User: What surface does this binder cover on the DUF4168 domain-containing protein from Corallococcus?

Target sequence: MAGVNGVGGGGNVQQTRSSGSSEAEKTQVYKDALGSAVNQLAKDKGSVRYLGDSRIEKMKTKVNDEMAKFMQANPNATKEEIKAQADKVISKHQGNTLFEKIRDDNFFNNLMKRRKELLSDMWG

Starting minibinder: SSELREKLLRLFRDMKESFDDFKRAFDLVMEFFPDDDDDDELREELERFKRMFEQEEEVLEDMERLIERLA

In silico complex, binder last:
């Protein structure tokens, strides 16, 4: 059934009734993927605990915003295409968020300082 | 010297545990970016950190051996 709703509407009037349930179902696809990914982070030895609630919520916001833009740019994307894109976007933002925390902790400089103190104690 | 060695081993183990936690977090970062993509600057930074973790692991192994040899 090829898009006949647009024809009946007086020519240039667009019928903007994109399938609301279809859009809701596609949105739920990437929200479910995000929830599952956050749960998996918790299983990976408390990576959620390492990041903290604030960074996790910021990460979720970035994923949701990017997926909303993807759906707007790709209104005909299938659920399978939505899932594939969601996995990619989620992985990117999980990686960025975790790496930002590692950089912010200034780990290597702090390690060098602790090492120097330990060596100083070793020599007396 | 035995008291000093025990103190240094305790401090070393705490430091090593912190290093291991960060290395695990960094390994997870690498899993989230498993293939090179279009971001050459990110890839270079990730490779730099990988080298830093590898170098520090070797230094920590050397330090452990030094502390264990204290009389």
């Amino acid at each position: 059934m090829a898009g006949v709703n647009g024809v009946g509407g007086g020519g240039n009037v667009q019928q903007t009734r994109s399938s609301g349930s279809s859009e809701a179902e596609k949105t739920q696809v990437y929200k479910d993927a995000l929830g599952s990914a956050v749960n998996q982070l918790a299983k990976d030895k408390g990576s959620v605990r390492y990041l903290g609630d604030s960074r996790i919520e910021k990460m979720k916001t970035k994923v949701n915003d990017e997926m909303a833009k993807f759906m707007q740019a790709n209104p005909n994307a299938t659920k399978e295409e939505i899932k594939a894109q969601a996995d990619k976007v989620i992985s990117k933002h999980q990686g960025n968020t975790l790496f930002e925390k590692i950089r912010d902790d200034n780990f290597f400089n702090n390690l060098m300082k602790r090492r120097k103190e330990l060596l100083s104690d070793m020599w007396g | 010297s035995s008291e000093l060695r025990e103190k240094l081993l305790r401090l070393f183990r705490d430091m090593k545990e912190s290093f291991d936690d960060f290395k695990r977090a960094f390994d997870l970062v690498m899993e989230f970016f498993p293939d090179d993509d279009d971001d050459d600057e990110l890839r270079e930074e990730l490779e730099r950190f990988k080298r830093m973790f590898e170098q520090e692991e070797e230094v920590l192994e050397d330090m452990e051996r030094l502390i264990e040899r204290l009389a």

Reply: Its two helices lie along a mostly helical stretch of the target, from S91 to M122. Hydrophobic side chains such as L98, F99, I102, F107, F108 and L118 line it, interspersed with R103, R114 and R115. Every structure and outcome here is computed, not measured. Each round changes binder residues in the working design, the best so far.

User: The binder's F49, in helix 2, rests on the target's F99, I102, R103 and F108, and its I67 on L118 and M122. Would F49T with I67R leave binding unaffected?

Reply: No, predicted binding drops sharply, with no reliable pose. Losing a large ring and putting a charge against hydrophobic residues could each be responsible.

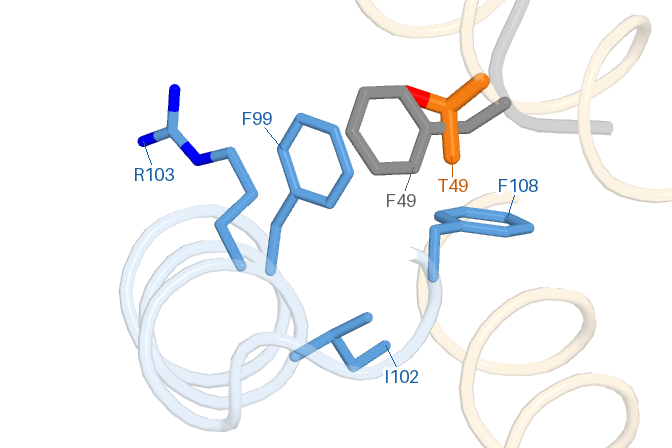
F49T near the target's F99, I102, R103 and F108, with the old side chain gray, the new one orange and target residues blue. Throughout, dashed lines are the polar contacts of just the one model drawn; the discussion ignores those that don't recur across predictions.

User: S18 grazes the target's F107 and R114, and L42 touches F99. If S18E and L42S were made, would binding suffer?

Reply: Yes, it is predicted to suffer. E18 meets F107 and forms a salt bridge with R114, but S42 lets go of F99. That lost hydrophobic contact may outweigh the new charge pair.

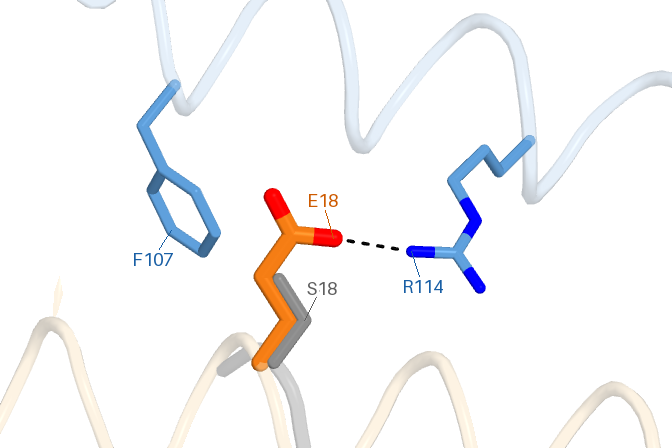
S18E beside the target's F107 and R114.

User: D36, in the binder's loop, has no lasting target contact. How would D36V fare?

Reply: Likely far worse, with no dependable pose. Contacts don't explain this, though aspartate often stabilizes turns that valine suits poorly.

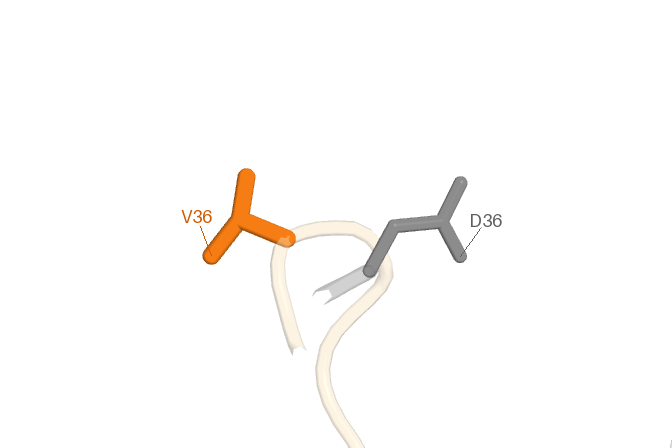
D36V overlaid on the working design's pose, with no target residue close enough to draw.

User: L8 touches the target's L118 and M122, F19 touches F107, and M63 touches R115, L118 and L119. Are L8Y, F19E and M63Y together deleterious?

Reply: Yes, severely so in the prediction, which finds no convincing pose. The tyrosines may crowd L118, and glutamate is a poor partner for F107, but the effects can't be separated.

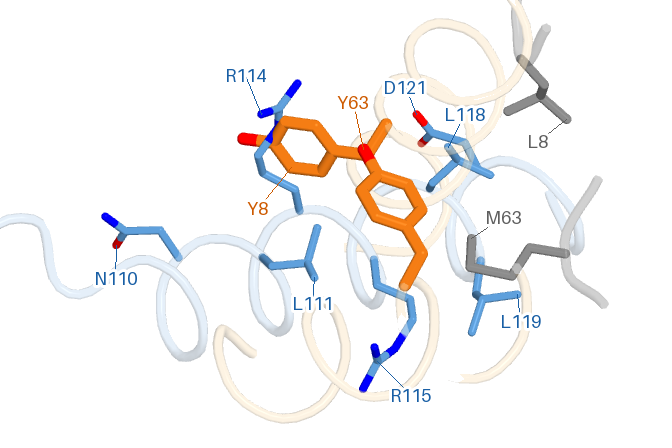
L8Y and M63Y overlaid on the working design's pose, near the target's L111, R115, L118 and L119.

User: V29, in helix 1, sits against the target's L98 and F99. Is it true that V29I would leave binding unaffected?

Reply: No, computed binding falls steeply and the pose becomes uncertain. Isoleucine adds only one carbon, which suggests little spare room here.

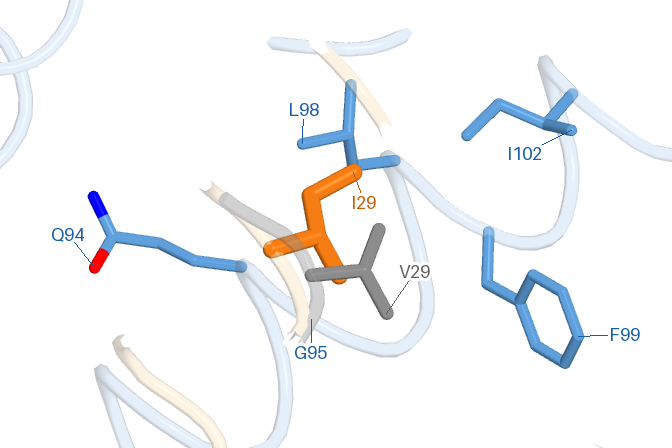
V29I overlaid on the working design's pose, near the target's L98, F99 and I102.

User: F22, also in helix 1, contacts the target's Y50, I102, D105 and F107. Would binding suffer with F22M?

Reply: No, predicted binding improves, and this becomes the working design. M22 keeps Y50, I102 and F107 but leaves D105, while the binder's L8 gains D121. Perhaps a wholly nonpolar ring is an imperfect neighbor for that charged D105.

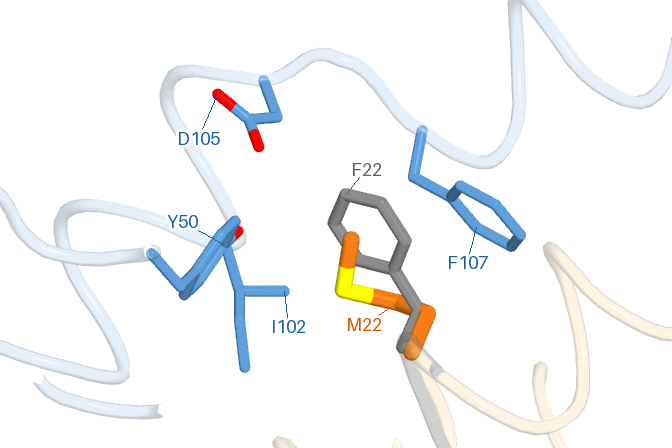
F22M among the target's Y50, I102, D105 and F107.

User: D14 forms a salt bridge with the target's R114, M22 has the contacts just described, and I67 now touches L118. How would D14E, M22Y and I67L fare?

Reply: Likely better, and all three carry forward. Y22 lies against V48, I102, D105 and F107 and hydrogen bonds to D105, while nearby binder residues reach the target's V48 and R49. E14 only brushes R114, and L67 meets M122. The tyrosine hydroxyl is a plausible contributor, though it isn't tested alone.

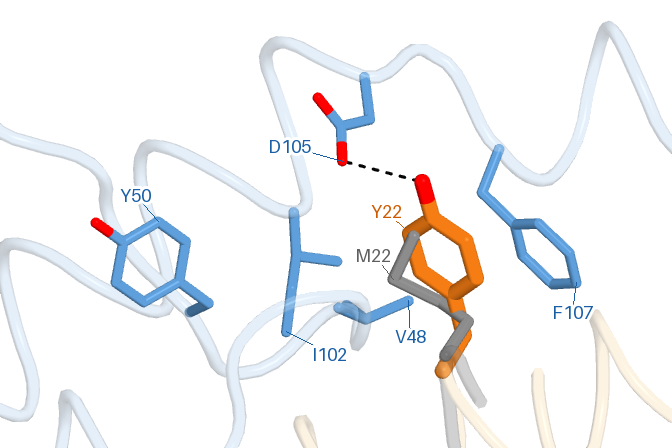
M22Y among the target's V48, Y50, I102, D105 and F107.

User: F32 ends helix 1 against the target's S91, Q94 and G95, with a backbone hydrogen bond to S91. F33, in the loop, touches K92, G95 and N96. Is F32L with F33L deleterious?

Reply: No, the pair is predicted to help and joins the working design. The leucines keep all those contacts, while the binder's A25 gains L98 and its P34 gains K92. Smaller side chains may let the binder settle closer around G95.

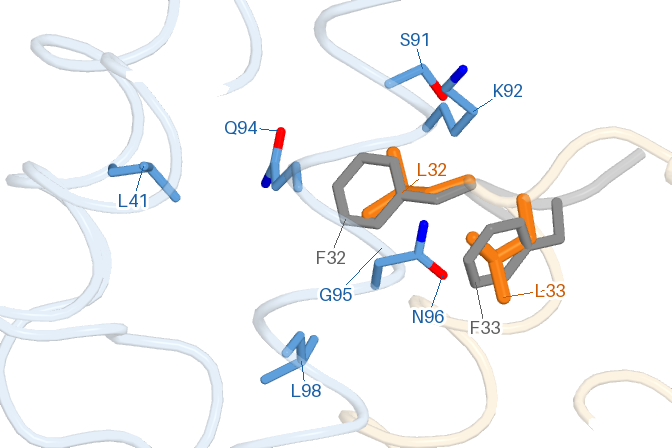
F32L and F33L near the target's S91, K92, Q94, G95 and N96.

User: F12 skims the target's L118, and L33 covers K92, G95 and N96. Would F12M with L33I leave binding unaffected?

Reply: Yes, essentially, in the prediction, so neither is kept. M12 stays marginal, and I33 holds G95 and N96 without K92, a contact that seems dispensable.

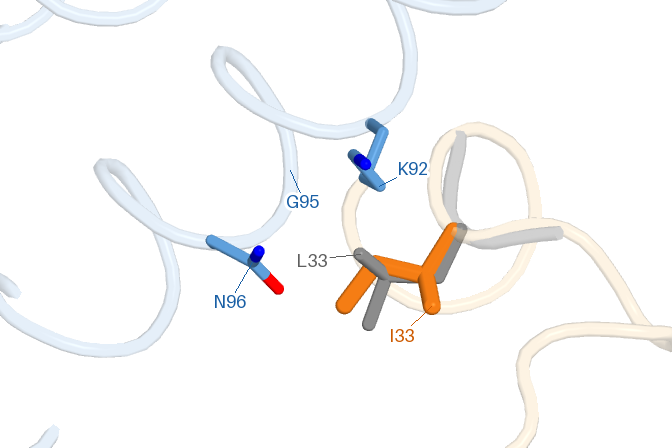
L33I beside the target's K92, G95 and N96.

User: E45 touches the target's F99 and R103, and F49 still spans F99, I102, R103 and F108. If E45D and F49M were made, would binding suffer?

Reply: No, it is expected to hold steady, and the working design stands. D45 keeps F99 and forms a salt bridge with R103, while M49 retains the three hydrophobic partners. A sizeable nonpolar side chain may be enough at 49.

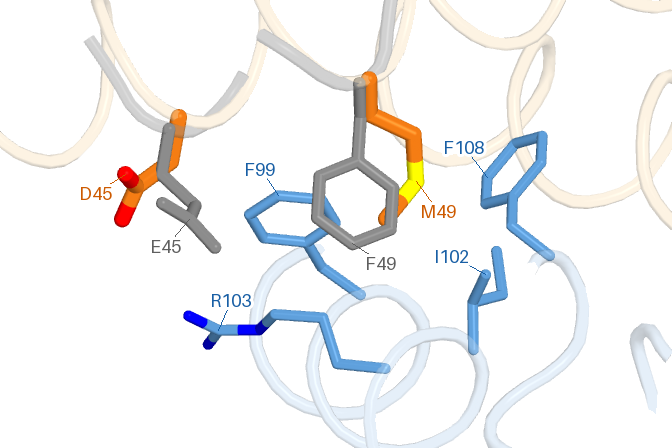
F49M and E45D near the target's F99, I102, R103 and F108.

User: L32 lies on the target's S91, Q94 and G95, L46 on F99, and F53 on F107 and F108. How would L32I, L46E and F53M fare?

Reply: Likely much worse, with no trustworthy pose. A charge beside F99 is one suspect, but the altered branching at 32 or the lost ring at 53 could also matter.

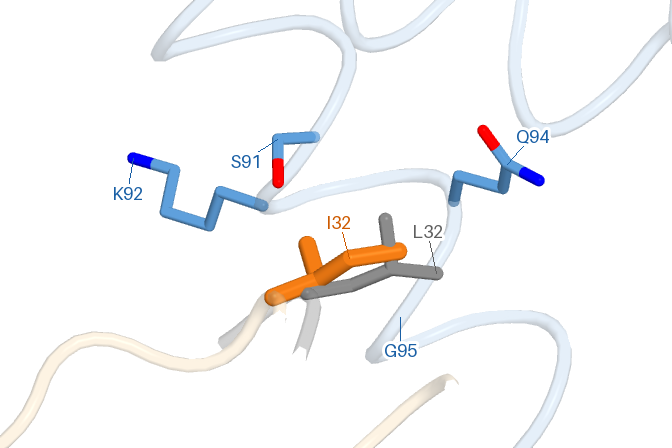
L32I overlaid on the working design's pose, near the target's S91, K92, Q94 and G95.

User: L67, late in helix 2, touches the target's M122. Is L67V deleterious?

Reply: No, it is predicted to be neutral and isn't adopted. The shorter valine has no steady target contact, so this edge position apparently contributes little.

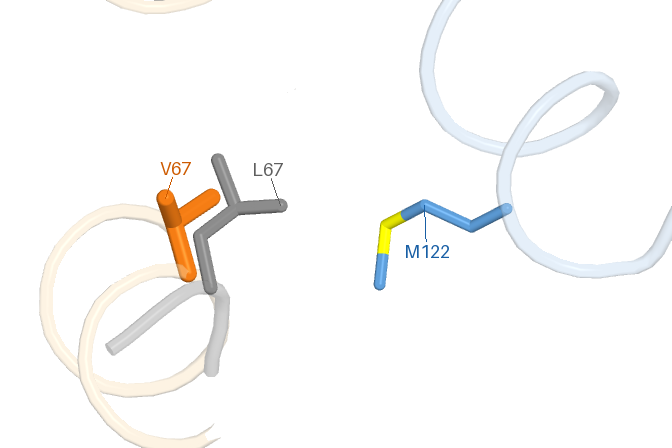
L67V near the target's M122.

User: L28 leans on the target's R49 and L98. Is it true that L28Q would leave binding unaffected?

Reply: Yes, modelled binding is about the same, and leucine stays. Q28 keeps L98 but loses R49, which now lies near the binder's like-charged R24. The position is probably exposed enough to accept a polar group.

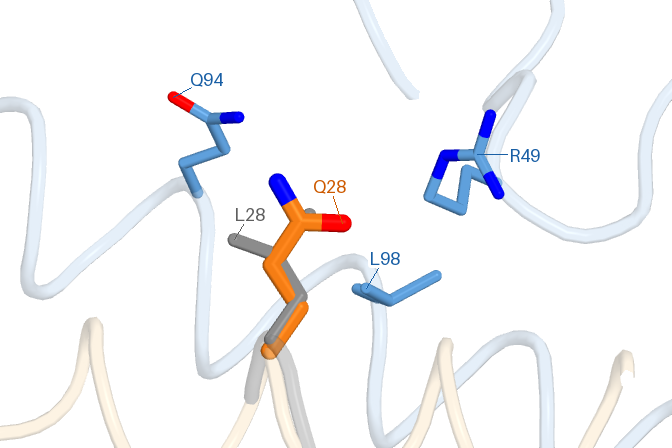
L28Q near the target's R49, Q94 and L98.

User: Y22 hydrogen bonds to the target's D105 amid V48, I102 and F107. E45 touches F99 and R103, and L46 touches F99. Would binding suffer with Y22W, E45Y and L46F?

Reply: Yes, heavily, according to the prediction, and no clear pose emerges. All three add bulk, so crowding is plausible, and tryptophan also lacks the hydroxyl.

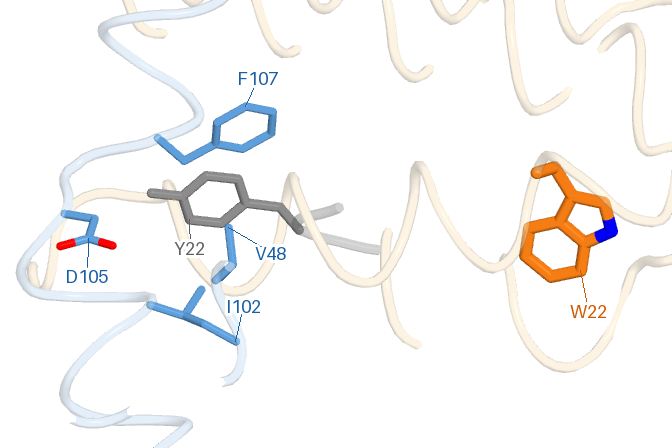
Y22W overlaid on the working design's pose, near the target's V48, I102, D105 and F107.

User: M15 lies against the target's L111, R114 and R115, and V29 against L98 and F99. How would the binder fare carrying M15R and V29I?

Reply: Likely far worse. R15 keeps only L111, and the binder's L8 and F19 lose L118 and F107, although I29 adds I102 to its contacts. Repulsion from the two target arginines is plausible, but V29I was already costly alone.

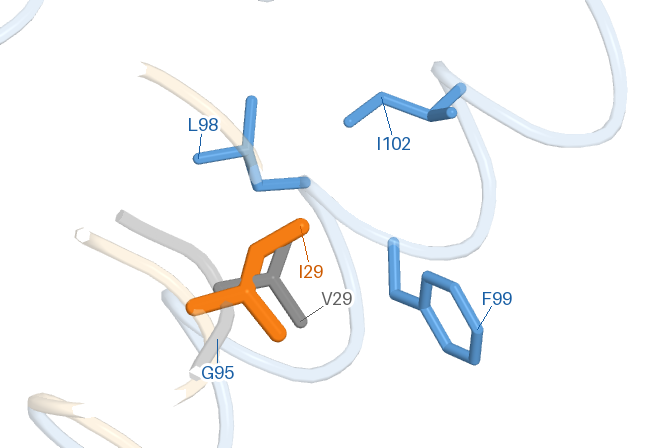
V29I beside the target's G95, L98, F99 and I102.

User: L4 grazes the target's D121, Y22 still bonds to D105, and L70 touches M122. Are L4F, Y22M and L70Y together deleterious?

Reply: Yes, they are predicted to be. F4 meets D121 and Y70 keeps M122, but the binder's K7 loses its salt bridge to D121. M22 regains Y50 while giving up V48 and the D105 hydrogen bond. That fits a useful role for tyrosine without isolating it.

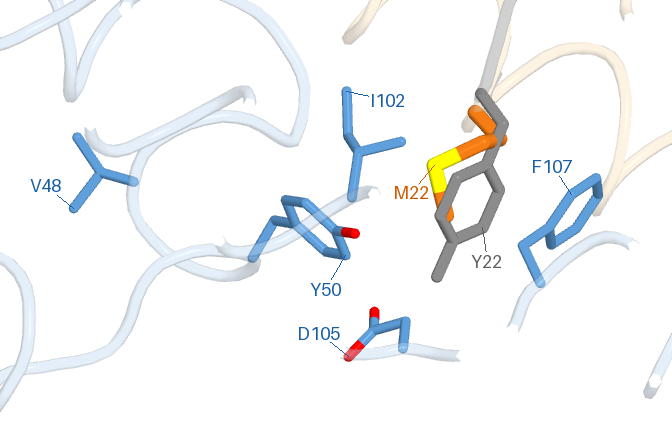
Y22M among the target's V48, Y50, I102, D105 and F107.

User: With Y22 against the target's V48, I102, D105 and F107, and E45 against F99 and R103, would Y22E with E45M leave binding unaffected?

Reply: No, expected binding plunges, and the pose is unresolved. Glutamate at 22 would bring a negative charge toward D105 and hydrophobic neighbors, while M45 removes an acid beside R103. Either could hurt.

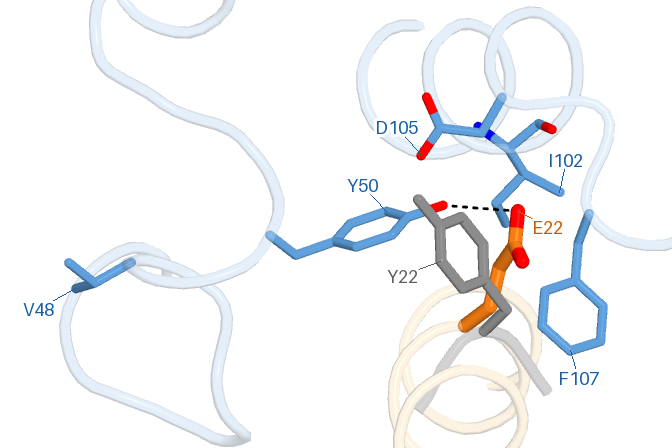
Y22E overlaid on the working design's pose, near the target's V48, Y50, I102, D105 and F107.

User: L46 rests on the target's F99. If L46M were made, would binding suffer?

Reply: No, it should hold steady by the prediction, and the swap isn't kept. M46 still touches F99, probably because it is similarly sized and nonpolar.

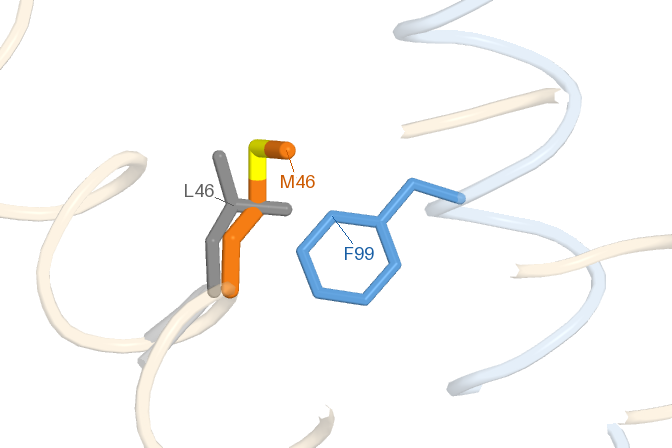
L46M beside the target's F99.

User: A25 touches the target's V48, R49 and L98, and L42 touches F99. E56 lies on F108 and L111 and forms a salt bridge with R115. How would A25V, L42A and E56P fare?

Reply: Likely far worse, with no credible pose. Proline could break helix 2 as well as removing the salt bridge, valine may crowd its site, and alanine offers F99 less surface.

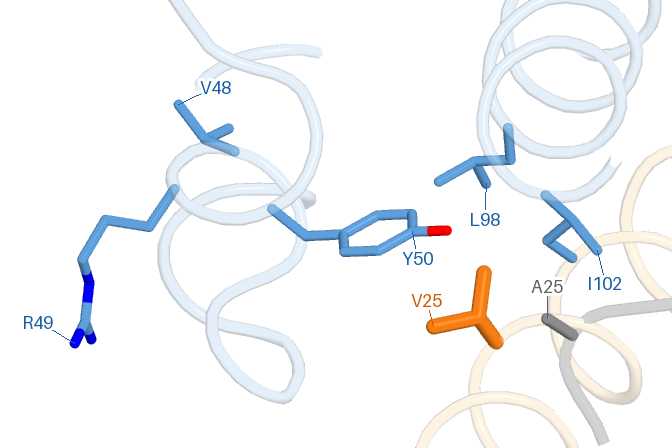
A25V overlaid on the working design's pose, near the target's V48, R49, Y50, L98 and I102.

User: Which design comes out best, and what does this target want?

Reply: The best is the working design reached with the two leucines. It carries D14E, F22Y, F32L, F33L and I67L, and is predicted to bind far better than the start.

Final sequence: SSELREKLLRLFREMKESFDDYKRAFDLVMELLPDDDDDDELREELERFKRMFEQEEEVLEDMERLLERLA

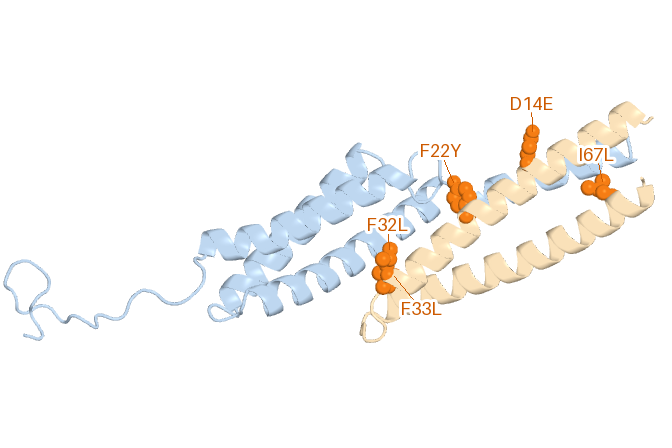
The final complex, with the target pale blue, the binder pale orange and side chains that differ from the start as orange spheres.

The predictions favor a hydrophobic core of binder residues F26, V29, L42, L46, F49 and F53 over the target's F99 and F108, continuing through M15, L8 and M63 toward L111 and L118. Methionine appears acceptable at 46 and 49. They favor tyrosine at 22, where a ring meets I102 and F107 and a hydroxyl can reach D105, and leucines at 32 and 33 around the target's G95. At the margins, the binder's E56 and K7 pair with R115 and D121, while positions 28 and 67 are forgiving.

They disfavor isoleucine at 29 and valine at loop position 36, each costly alone. Less certainly, since the swaps came in groups, they argue against charges on the hydrophobic core, shrinking L42, several bulky aromatics at once, arginine facing the target's arginines, and proline within helix 2.